The target is a DUF637 domain-containing protein, DUF meaning a domain of unknown function.

Target sequence, which may be one domain of the protein: MTKCYATGDFKKYFKENMDELGLPFPTSLFDTYNTAIATATTLVSALKTLGKGATMAELIGATTGLELLAVAASIGAAAYTGAVIGSIAVASGRSLGCGARISDLFVFAEQNNLQFEGLSTFYRLNPQILDTNLIFRKSFAARARIV

The starting design is a 94-residue minibinder: DDYDIDYSEADFEILLITAEALFEAIEEEDYDFDGDDGDSAEENAKLYRYLRFLYRMLRRFVRRLGGRISRRQRRRARRLARLFRRYIRRLLRR

Computed backbone of the complex, before any changes:
Amino acid sequence: MTKCYATGDFKKYFKENMDELGLPFPTSLFDTYNTAIATATTLVSALKTLGKGATMAELIGATTGLELLAVAASIGAAAYTGAVIGSIAVASGRSLGCGARISDLFVFAEQNNLQFEGLSTFYRLNPQILDTNLIFRKSFAARARIV
Amino acid sequence: DDYDIDYSEADFEILLITAEALFEAIEEEDYDFDGDDGDSAEENAKLYRYLRFLYRMLRRFVRRLGGRISRRQRRRARRLARLFRRYIRRLLRR
């Protein structure tokens, strides 16, 4: 079975991965690859300032332009940001969607200035973000709500 | 794999929460371990792989952190280890 995504369907594949993880998101902030990267960049910037313990509510309050992310307000900012970055990588086909390779995510994150402290450990402890072949991926949402 | 992970107490807490959330999801959905069609076999293989991964990580964290684990975390880790062993065994029997 091929799990590779076509690059022309970013919006669809990003939505599919976030839905599989059980995470809400506003479509207008992630409707294209470039828009999604801009949103992720703002998230990473804010996360670096606020620290790993911040909620999305705190992150939204410390930024401008992310008010629509209120749908995810109770979720931990580090978990949400990591899931967003991973979902962009899966949707763009950089990890090829054919398998979860953290090295491909590292290259992707470096190329787009999306690196944050603990990135390697985060994705290794949360394989459901990148590995589309796992079941119960929605358990990520339950974990992410526990800050 | 081991050298890529920073074995901290904070990350251990994340692992515990992740495993607990997974087992809650399995129980809430009343997962069918005994399904015998091709789709069930594929799902069982995916779950087996994930459970083995998390169980291996649990053991590595406990070993590397040793006495830095709180009494509460140690109790949770022991409970999770029993759950991992039970479900992994069940998946191997099919």
């Amino acid at each position: 079975m091929t799990k590779c995504y076509a690059t022309g369907d970013f919006k669809k594949y990003f939505k599919e991965n976030m839905d599989e993880l059980g995470l809400p998101f506003p479509t207008s902030l992630f409707d294209t690859y470039n828009t999604a990267i801009a949103t992720a960049t703002t998230l990473v910037s804010a996360l670096k300032t606020l620290g790993k313990g911040a909620t999305m509510a705190e992150l939204i309050g410390a930024t401008t332009g992310l008010e629509l992310l209120a749908v995810a307000a109770s979720i931990g900012a580090a978990a949400y940001t990591g899931a967003v970055i991973g979902s962009i990588a899966v949707a763009s086909g950089r990890s090829l969607g054919c398998g979860a390779r953290i090295s491909d995510l590292f290259v992707f994150a470096e190329q787009n200035n999306l690196q944050f402290e603990g990135l390697s450990t985060f994705y290794r402890l949360n394989p459901q973000i990148l590995d589309t072949n796992l079941i119960f991926r929605k358990s990520f949402a339950a974990r992410a709500r526990i800050v | 794999d081991d050298y890529d992970i920073d074995y901290s107490e904070a990350d251990f807490e994340i692992l515990l929460i992740t495993a607990e959330a997974l087992f809650e999801a399995i129980e809430e959905e009343d997962y069918d371990f005994d399904g015998d069609d091709g789709d069930s076999a594929e799902e069982n293989a995916k779950l087996y792989r994930y459970l083995r991964f998390l169980y291996r990580m649990l053991r590595r964290f406990v070993r590397r952190l040793g006495g830095r684990i709180s009494r509460r975390q140690r109790r949770r880790a022991r409970r999770l280890a029993r759950l991992f062993r039970r479900y992994i065994r069940r998946l191997l029997r099919r």

The site on the target combines helical residues (T121, F122, R124, L125, P127, Q128, S139, A142, R143) with loop residues (K52, N126, D131, N133, L134, I135, F136, I146), offering both hydrophobic and charged side chains. Every structure and binding effect here is computed, not measured. Each design is built on and compared with the parent, the best design up to that point. All substitutions are in the binder.

## Design 1: Y31D

Q: Binder loop residue Y31 rests against target I135 and F136. What does Y31D do?

A: It is expected to hurt, and the parent stays. No reliable bound arrangement emerges. A short, charged aspartate is probably a poor cover for these hydrophobic side chains.

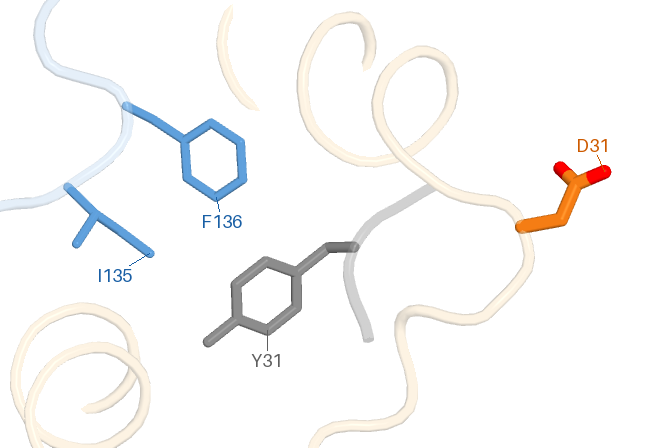
Y31D, laid onto the parent's pose, is shown by target I135 and F136, with the old side chain gray, the new one orange and target residues blue. The close-ups each come from a single predicted structure, whose polar contacts are dashed; only those that persist from model to model count as bonds in the text.

## Design 2: L47P

Q: L47, in the binder's second helix, also touches target I135 and F136. How does L47P fare?

A: Predicted affinity is lower, so leucine is kept. The binder's placement becomes uncertain. Proline lacks leucine's reach and may also distort the helix.

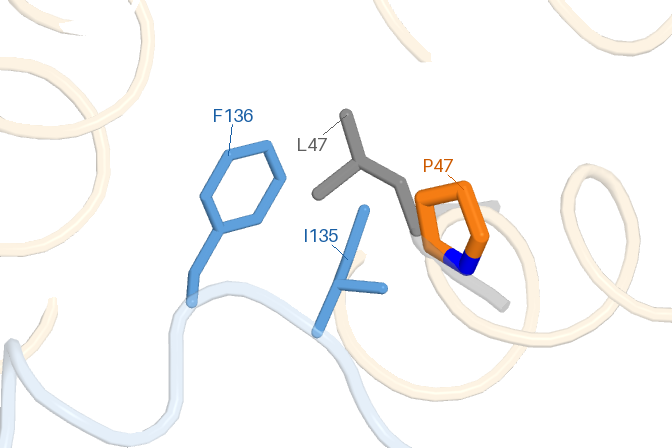
L47P is shown with target I135 and F136.

## Design 3: L22F

Q: From the binder's first helix, L22 meets target F136. What happens with L22F?

A: The design is predicted to bind more weakly and is dropped. Its docking is unresolved, but the rigid ring may fit badly in a space that suits leucine.

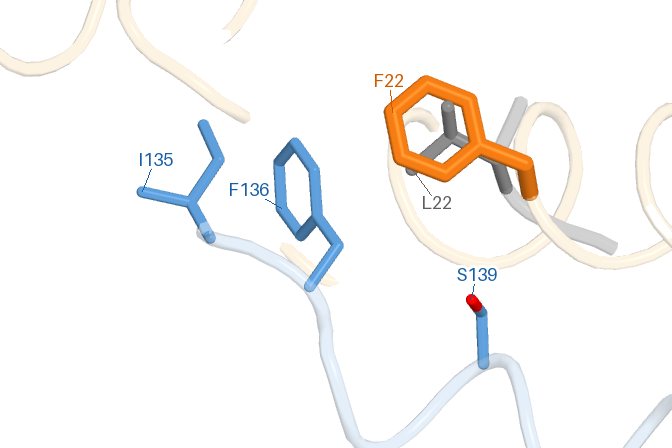
L22F is shown near target I135, F136 and S139.

## Design 4: A21H

Q: Binder A21 only grazes target S139, A142 and R143. What is the effect of A21H?

A: It is computed to be unfavorable, and alanine remains. There is no dependable model of the complex. Histidine may be too large where the first helix runs close to the target.

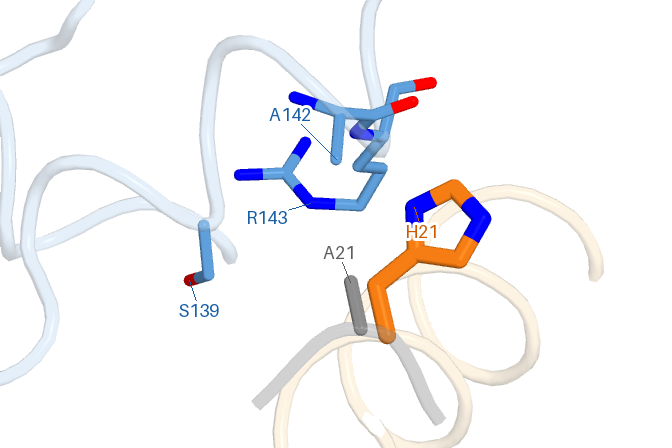
A21H is shown with target S139, A142 and R143.

## Design 5: I5Q

Q: I5, in the binder's N-terminal loop, lies against target R124. What follows from I5Q?

A: The substitution is predicted to be deleterious and is not kept. The binding geometry is left in doubt. Isoleucine's compact, nonpolar shape may suit the hydrocarbon stretch of arginine better than glutamine does.

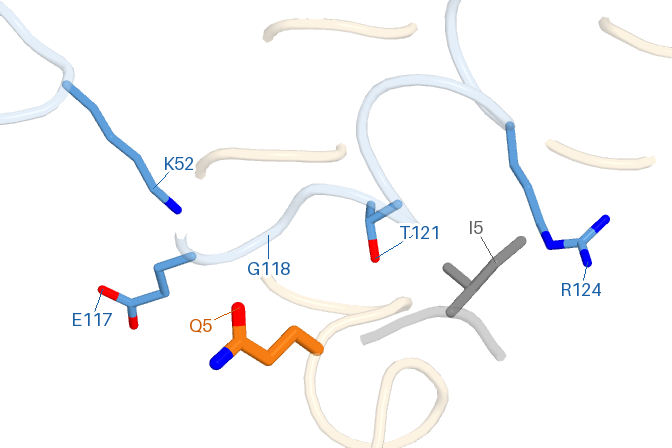
I5Q, overlaid on the parent's pose, is shown near target T121 and R124.

## Design 6: L47V

Q: Binder L47 contacts target I135 and F136. What does L47V do there?

A: It is expected to hurt, leaving the parent in place. No convincing pose is found. Valine is hydrophobic but shorter and less suited to helices, so this result and the proline one suggest a need for both reach and helix stability.

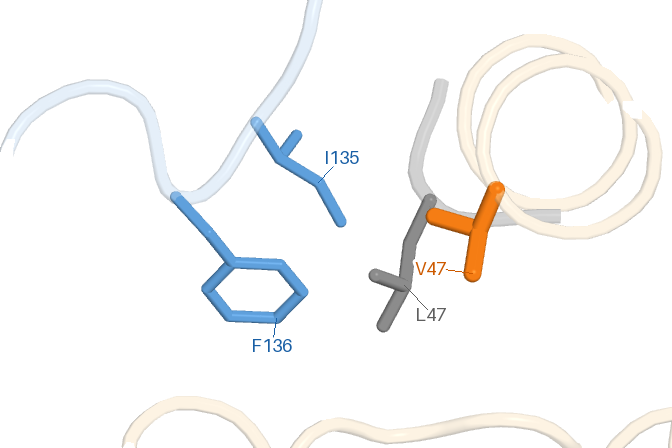
L47V is shown beside target I135 and F136.

## Design 7: I5F/I17D/A21S

Q: Binder I5 touches target R124, I17 sits against R143 and I146, and A21 brushes S139, A142 and R143. How does I5F/I17D/A21S compare?

A: Predicted affinity is lower, and all three are discarded. The complex cannot be modelled with confidence. Aspartate may remove useful hydrophobic contact at position 17, but no single substitution can be blamed.

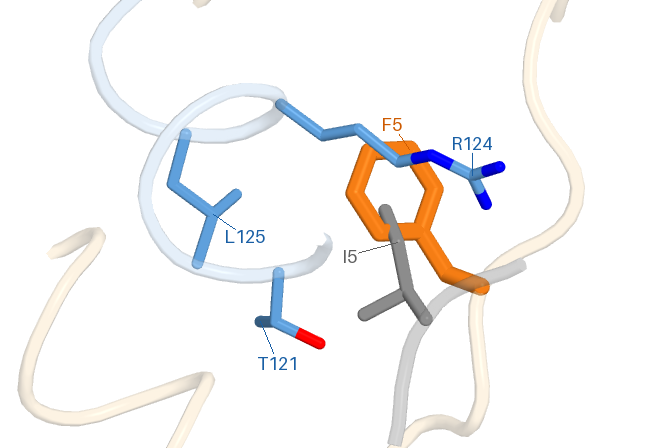
I5F is shown with target T121, R124 and L125.

## Design 8: D11Y

Q: D11, in the binder's first helix, lies against target T121 and L125. What comes of D11Y?

A: This design is predicted to bind more tightly and becomes the parent. Y11 keeps both contacts and hydrogen-bonds to the backbone of target G118. Elsewhere, the backbone of binder D4 hydrogen-bonds to target T121, and binder M57 reaches L125. The new bond may contribute, as may removing a charge from beside hydrophobic L125.

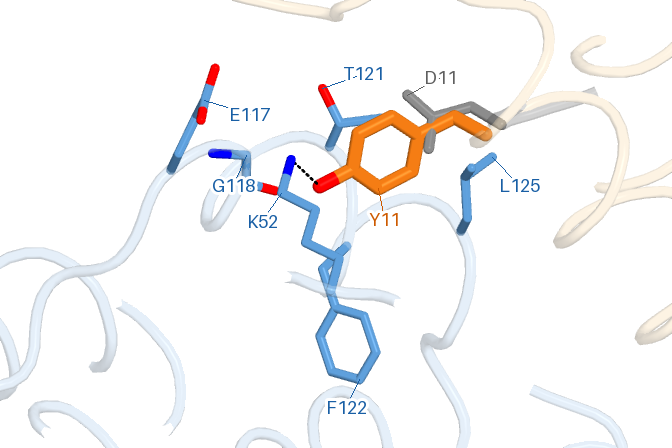
D11Y is shown with target G118, T121 and L125.

## Design 9: I5F/I17L/Y50R

Q: Binder I5 contacts target R124, and I17 contacts R143 and I146. Y50 lies on target P127 and L134 and hydrogen-bonds to Q128. What does I5F/I17L/Y50R do?

A: Predicted affinity is much lower, and the parent is unchanged. No trustworthy pose remains. Losing the ring over P127 and L134 could contribute, but the three effects cannot be separated.

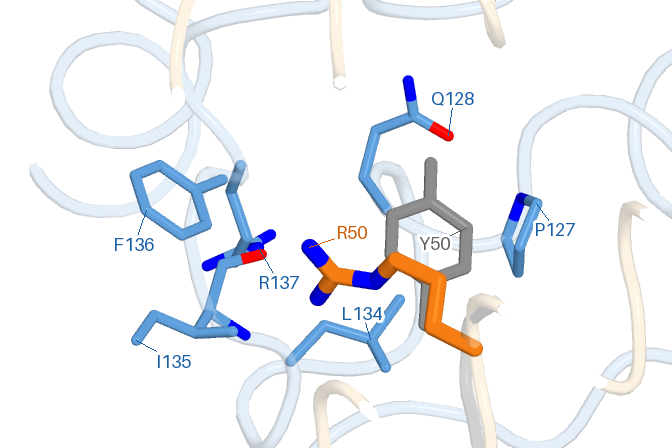
Y50R, placed on the parent's pose, is shown near target P127, Q128 and L134.

## Design 10: I5F

Q: Binder I5 rests on target R124. How does I5F fare alone?

A: It is computed to be unfavorable, so isoleucine stays. F5 spreads over target T121, R124 and L125, and the backbone of binder D1 hydrogen-bonds to R124. These added contacts do not explain the result, and they show that touching more of the target need not help.

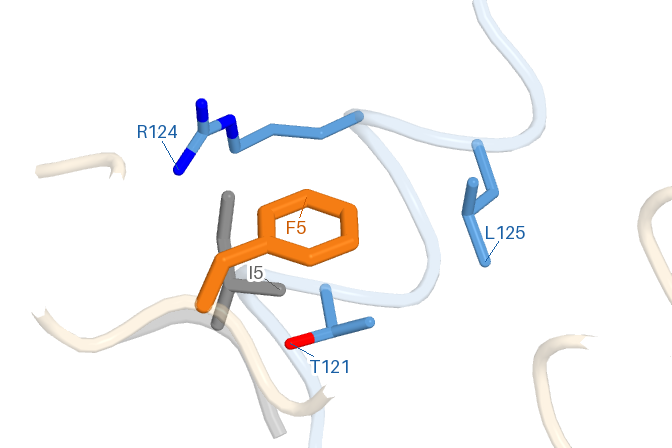
I5F is shown against target T121, R124 and L125.

## Design 11: A10E/Y11N/I14E

Q: Binder A10 has no lasting target contact. Y11 touches target T121 and L125 and hydrogen-bonds to the G118 backbone, while I14 skims N126, R143 and V147. What happens with A10E/Y11N/I14E?

A: The combination is predicted to be beneficial and is carried forward. E14 forms a salt bridge with target R143, and E10 just reaches K52. N11 still touches L125 but loses the G118 bond. Placing acids near basic residues plausibly helps, though no substitution is isolated. Like tyrosine, asparagine leaves position 11 uncharged.

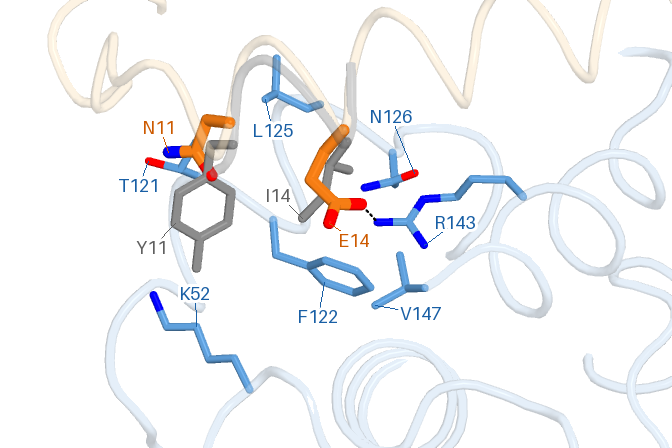
Y11N and I14E are shown with target T121, L125, N126 and R143.

## Design 12: I26R

Q: Binder I26 sits against target F136. What is the effect of I26R?

A: The design is predicted to bind far more weakly and is set aside. It has no well-defined position on the target. A long, charged side chain probably disrupts the hydrophobic cluster around F136.

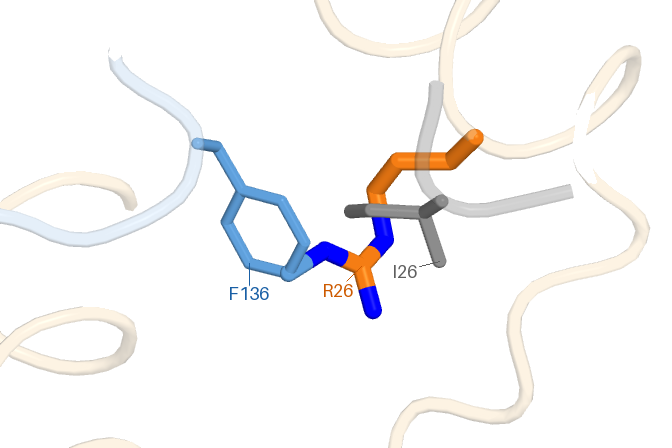
I26R is shown beside target F136.

## Design 13: Y3E

Q: Y3, in the binder's N-terminal loop, makes no consistent contact with the target. What does Y3E do?

A: It is expected to help and joins the parent. E3 makes no consistent contact either, so the contacts offer no explanation. Longer-range attraction to the site's basic residues is one possibility.

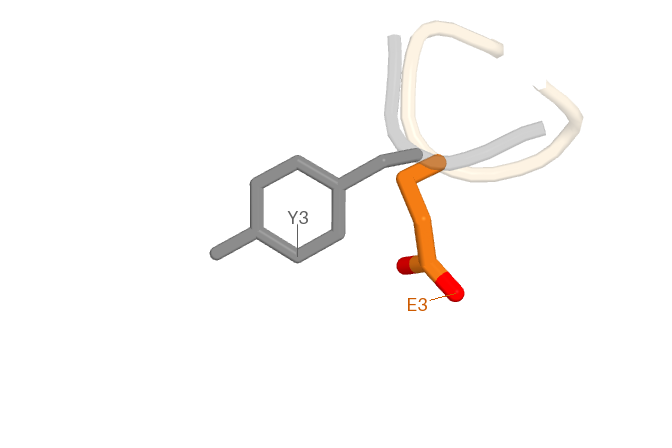
Y3E is shown with no target residue close enough to draw.

## Design 14: I17L/E28V/Y50F

Q: Binder I17 now touches target R143, and E28 forms a salt bridge with R145. Y50 lies on target P127 and L134 and hydrogen-bonds to Q128. How does I17L/E28V/Y50F fare?

A: Predicted affinity is higher, making this the new parent. L17 covers target R143 and I146, F50 rests on P127, Q128 and L134, and V28 has no lasting contact. Binder E14 gains packing against R143, K46 reaches L134, and R49 hydrogen-bonds to the N133 backbone, while Y31 leaves I135. Better packing may outweigh the lost salt bridge and Q128 hydrogen bond, but the credit belongs to the set.

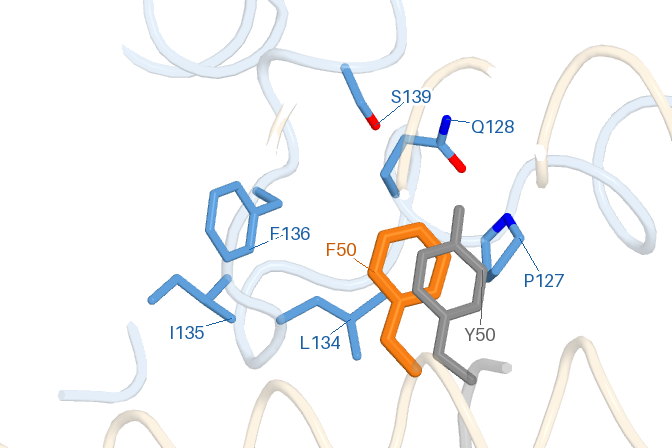
Y50F is shown with target P127, Q128 and L134.

## Design 15: L22F

Q: Binder L22 still contacts target F136. What does L22F do in this parent?

A: It is predicted to be strongly deleterious, and leucine is retained. F22 touches F136, but binder R49 loses its bond to the target N133 backbone and binder F53 leaves R124. The larger ring may displace the second helix, consistent with the poor fit inferred earlier.

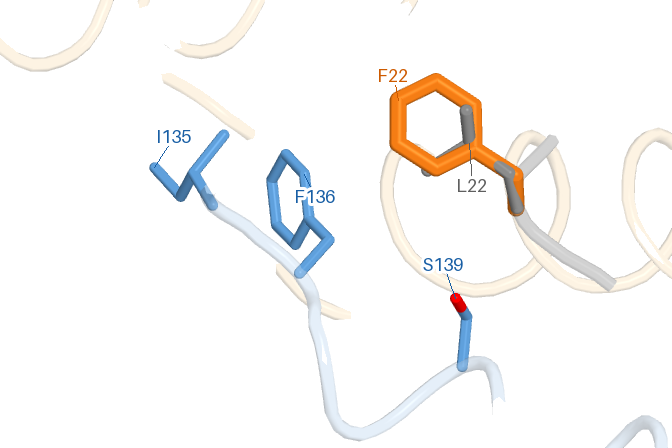
L22F is shown by target I135, F136 and S139.

## Design 16: D6N/L54M/F61H

Q: The backbone of binder D6 hydrogen-bonds to target T121. Binder L54 grazes target L125, and F61 packs against it. What follows from D6N/L54M/F61H?

A: The set is computed to be unfavorable and is not adopted. M54 reaches target P127, but N6 only brushes T121, H61 only brushes L125, and binder A25 loses F136. The missing hydrogen bond and thinner hydrophobic cover on L125 are both plausible causes.

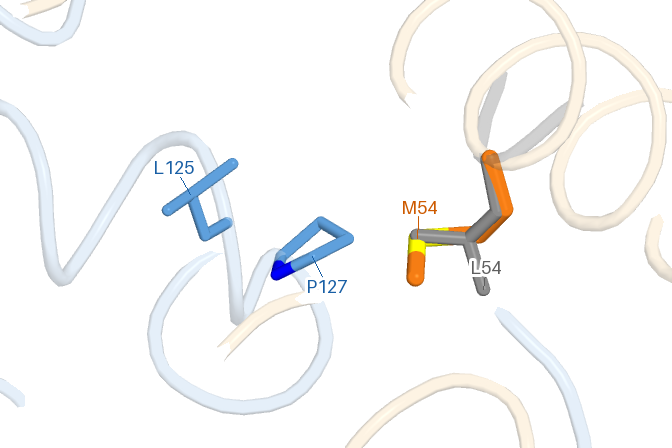
L54M is shown with target L125 and P127.

## Design 17: A21S/K46L/F50R

Q: Binder A21 contacts target S139 and R143, K46 lies along N133, L134 and I135, and F50 covers P127, Q128 and L134. How does A21S/K46L/F50R compare?

A: It is predicted to be roughly neutral, and the parent stays. S21 hydrogen-bonds to the target R143 backbone and R50 to Q128, but R50 leaves P127 and L134, and L46 keeps only N133.

Elsewhere, binder I5, A25 and Y31 gain target T121, S139 and I135, respectively. Binder N11, R49 and F53 lose L125, the N133 backbone and P127. Gains and losses may cancel. Arginine at position 50 appears tolerable in this setting, so it may not be what set back design 9.

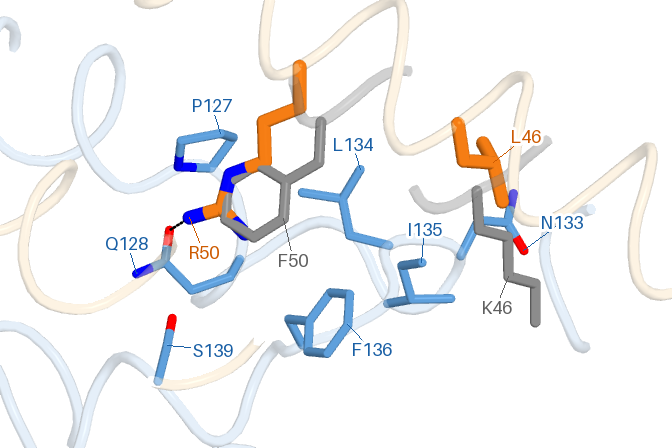
F50R and K46L are shown with target P127, Q128, N133, L134 and I135.

## The resulting binder

The best design overall is design 14, which carries Y3E/A10E/D11N/I14E/I17L/E28V/Y50F relative to the start. It is predicted to bind far more tightly than the starting design, with a confidently modelled interface.

Final sequence: DDEDIDYSEENFEELLLTAEALFEAIEVEDYDFDGDDGDSAEENAKLYRFLRFLYRMLRRFVRRLGGRISRRQRRRARRLARLFRRYIRRLLRR

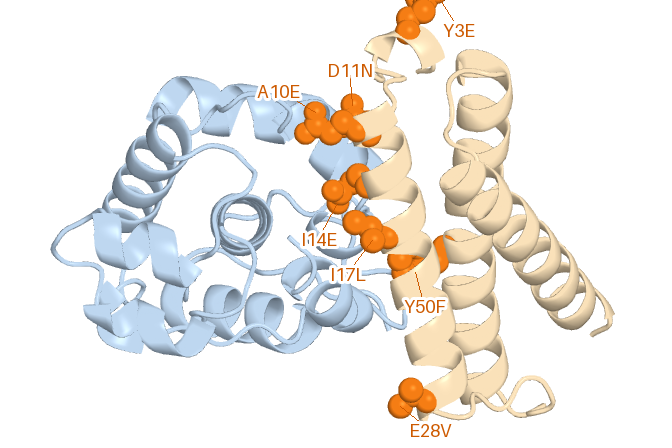
The whole final complex is shown with the target pale blue, the binder pale orange and the side chains that differ from the start as orange spheres.

## What this target wants

The predictions favor a closely fitted hydrophobic cluster around target I135 and F136, built from binder L22, A25, I26, Y31 and L47. Around target L125, they favor an uncharged residue at binder position 11, with L15, M57 and F61 supplying nonpolar cover. Binder F50 and F53 cover target P127, and L17 lies on R143 and I146. Position 21 appears to need a small side chain, and position 5 does best with isoleucine among the residues tried.

Complementary charges surround this packing in the final model. Binder D4, E10 and E14 pair with target R124, K52 and R143, and binder R49 pairs with target D131. Binder T18 hydrogen-bonds to target N126 and the L125 backbone, and the D6 backbone bonds to T121. None of these polar contacts is tested alone. Glutamate is also favored at binder position 3, without direct contact.

The predictions argue against aspartate at binder position 31, arginine at 26, proline or valine at 47, glutamine at 5, and bulky rings at 5, 21 or 22. They favor preserving the fit around target F136 while placing acidic side chains within reach of the site's basic residues.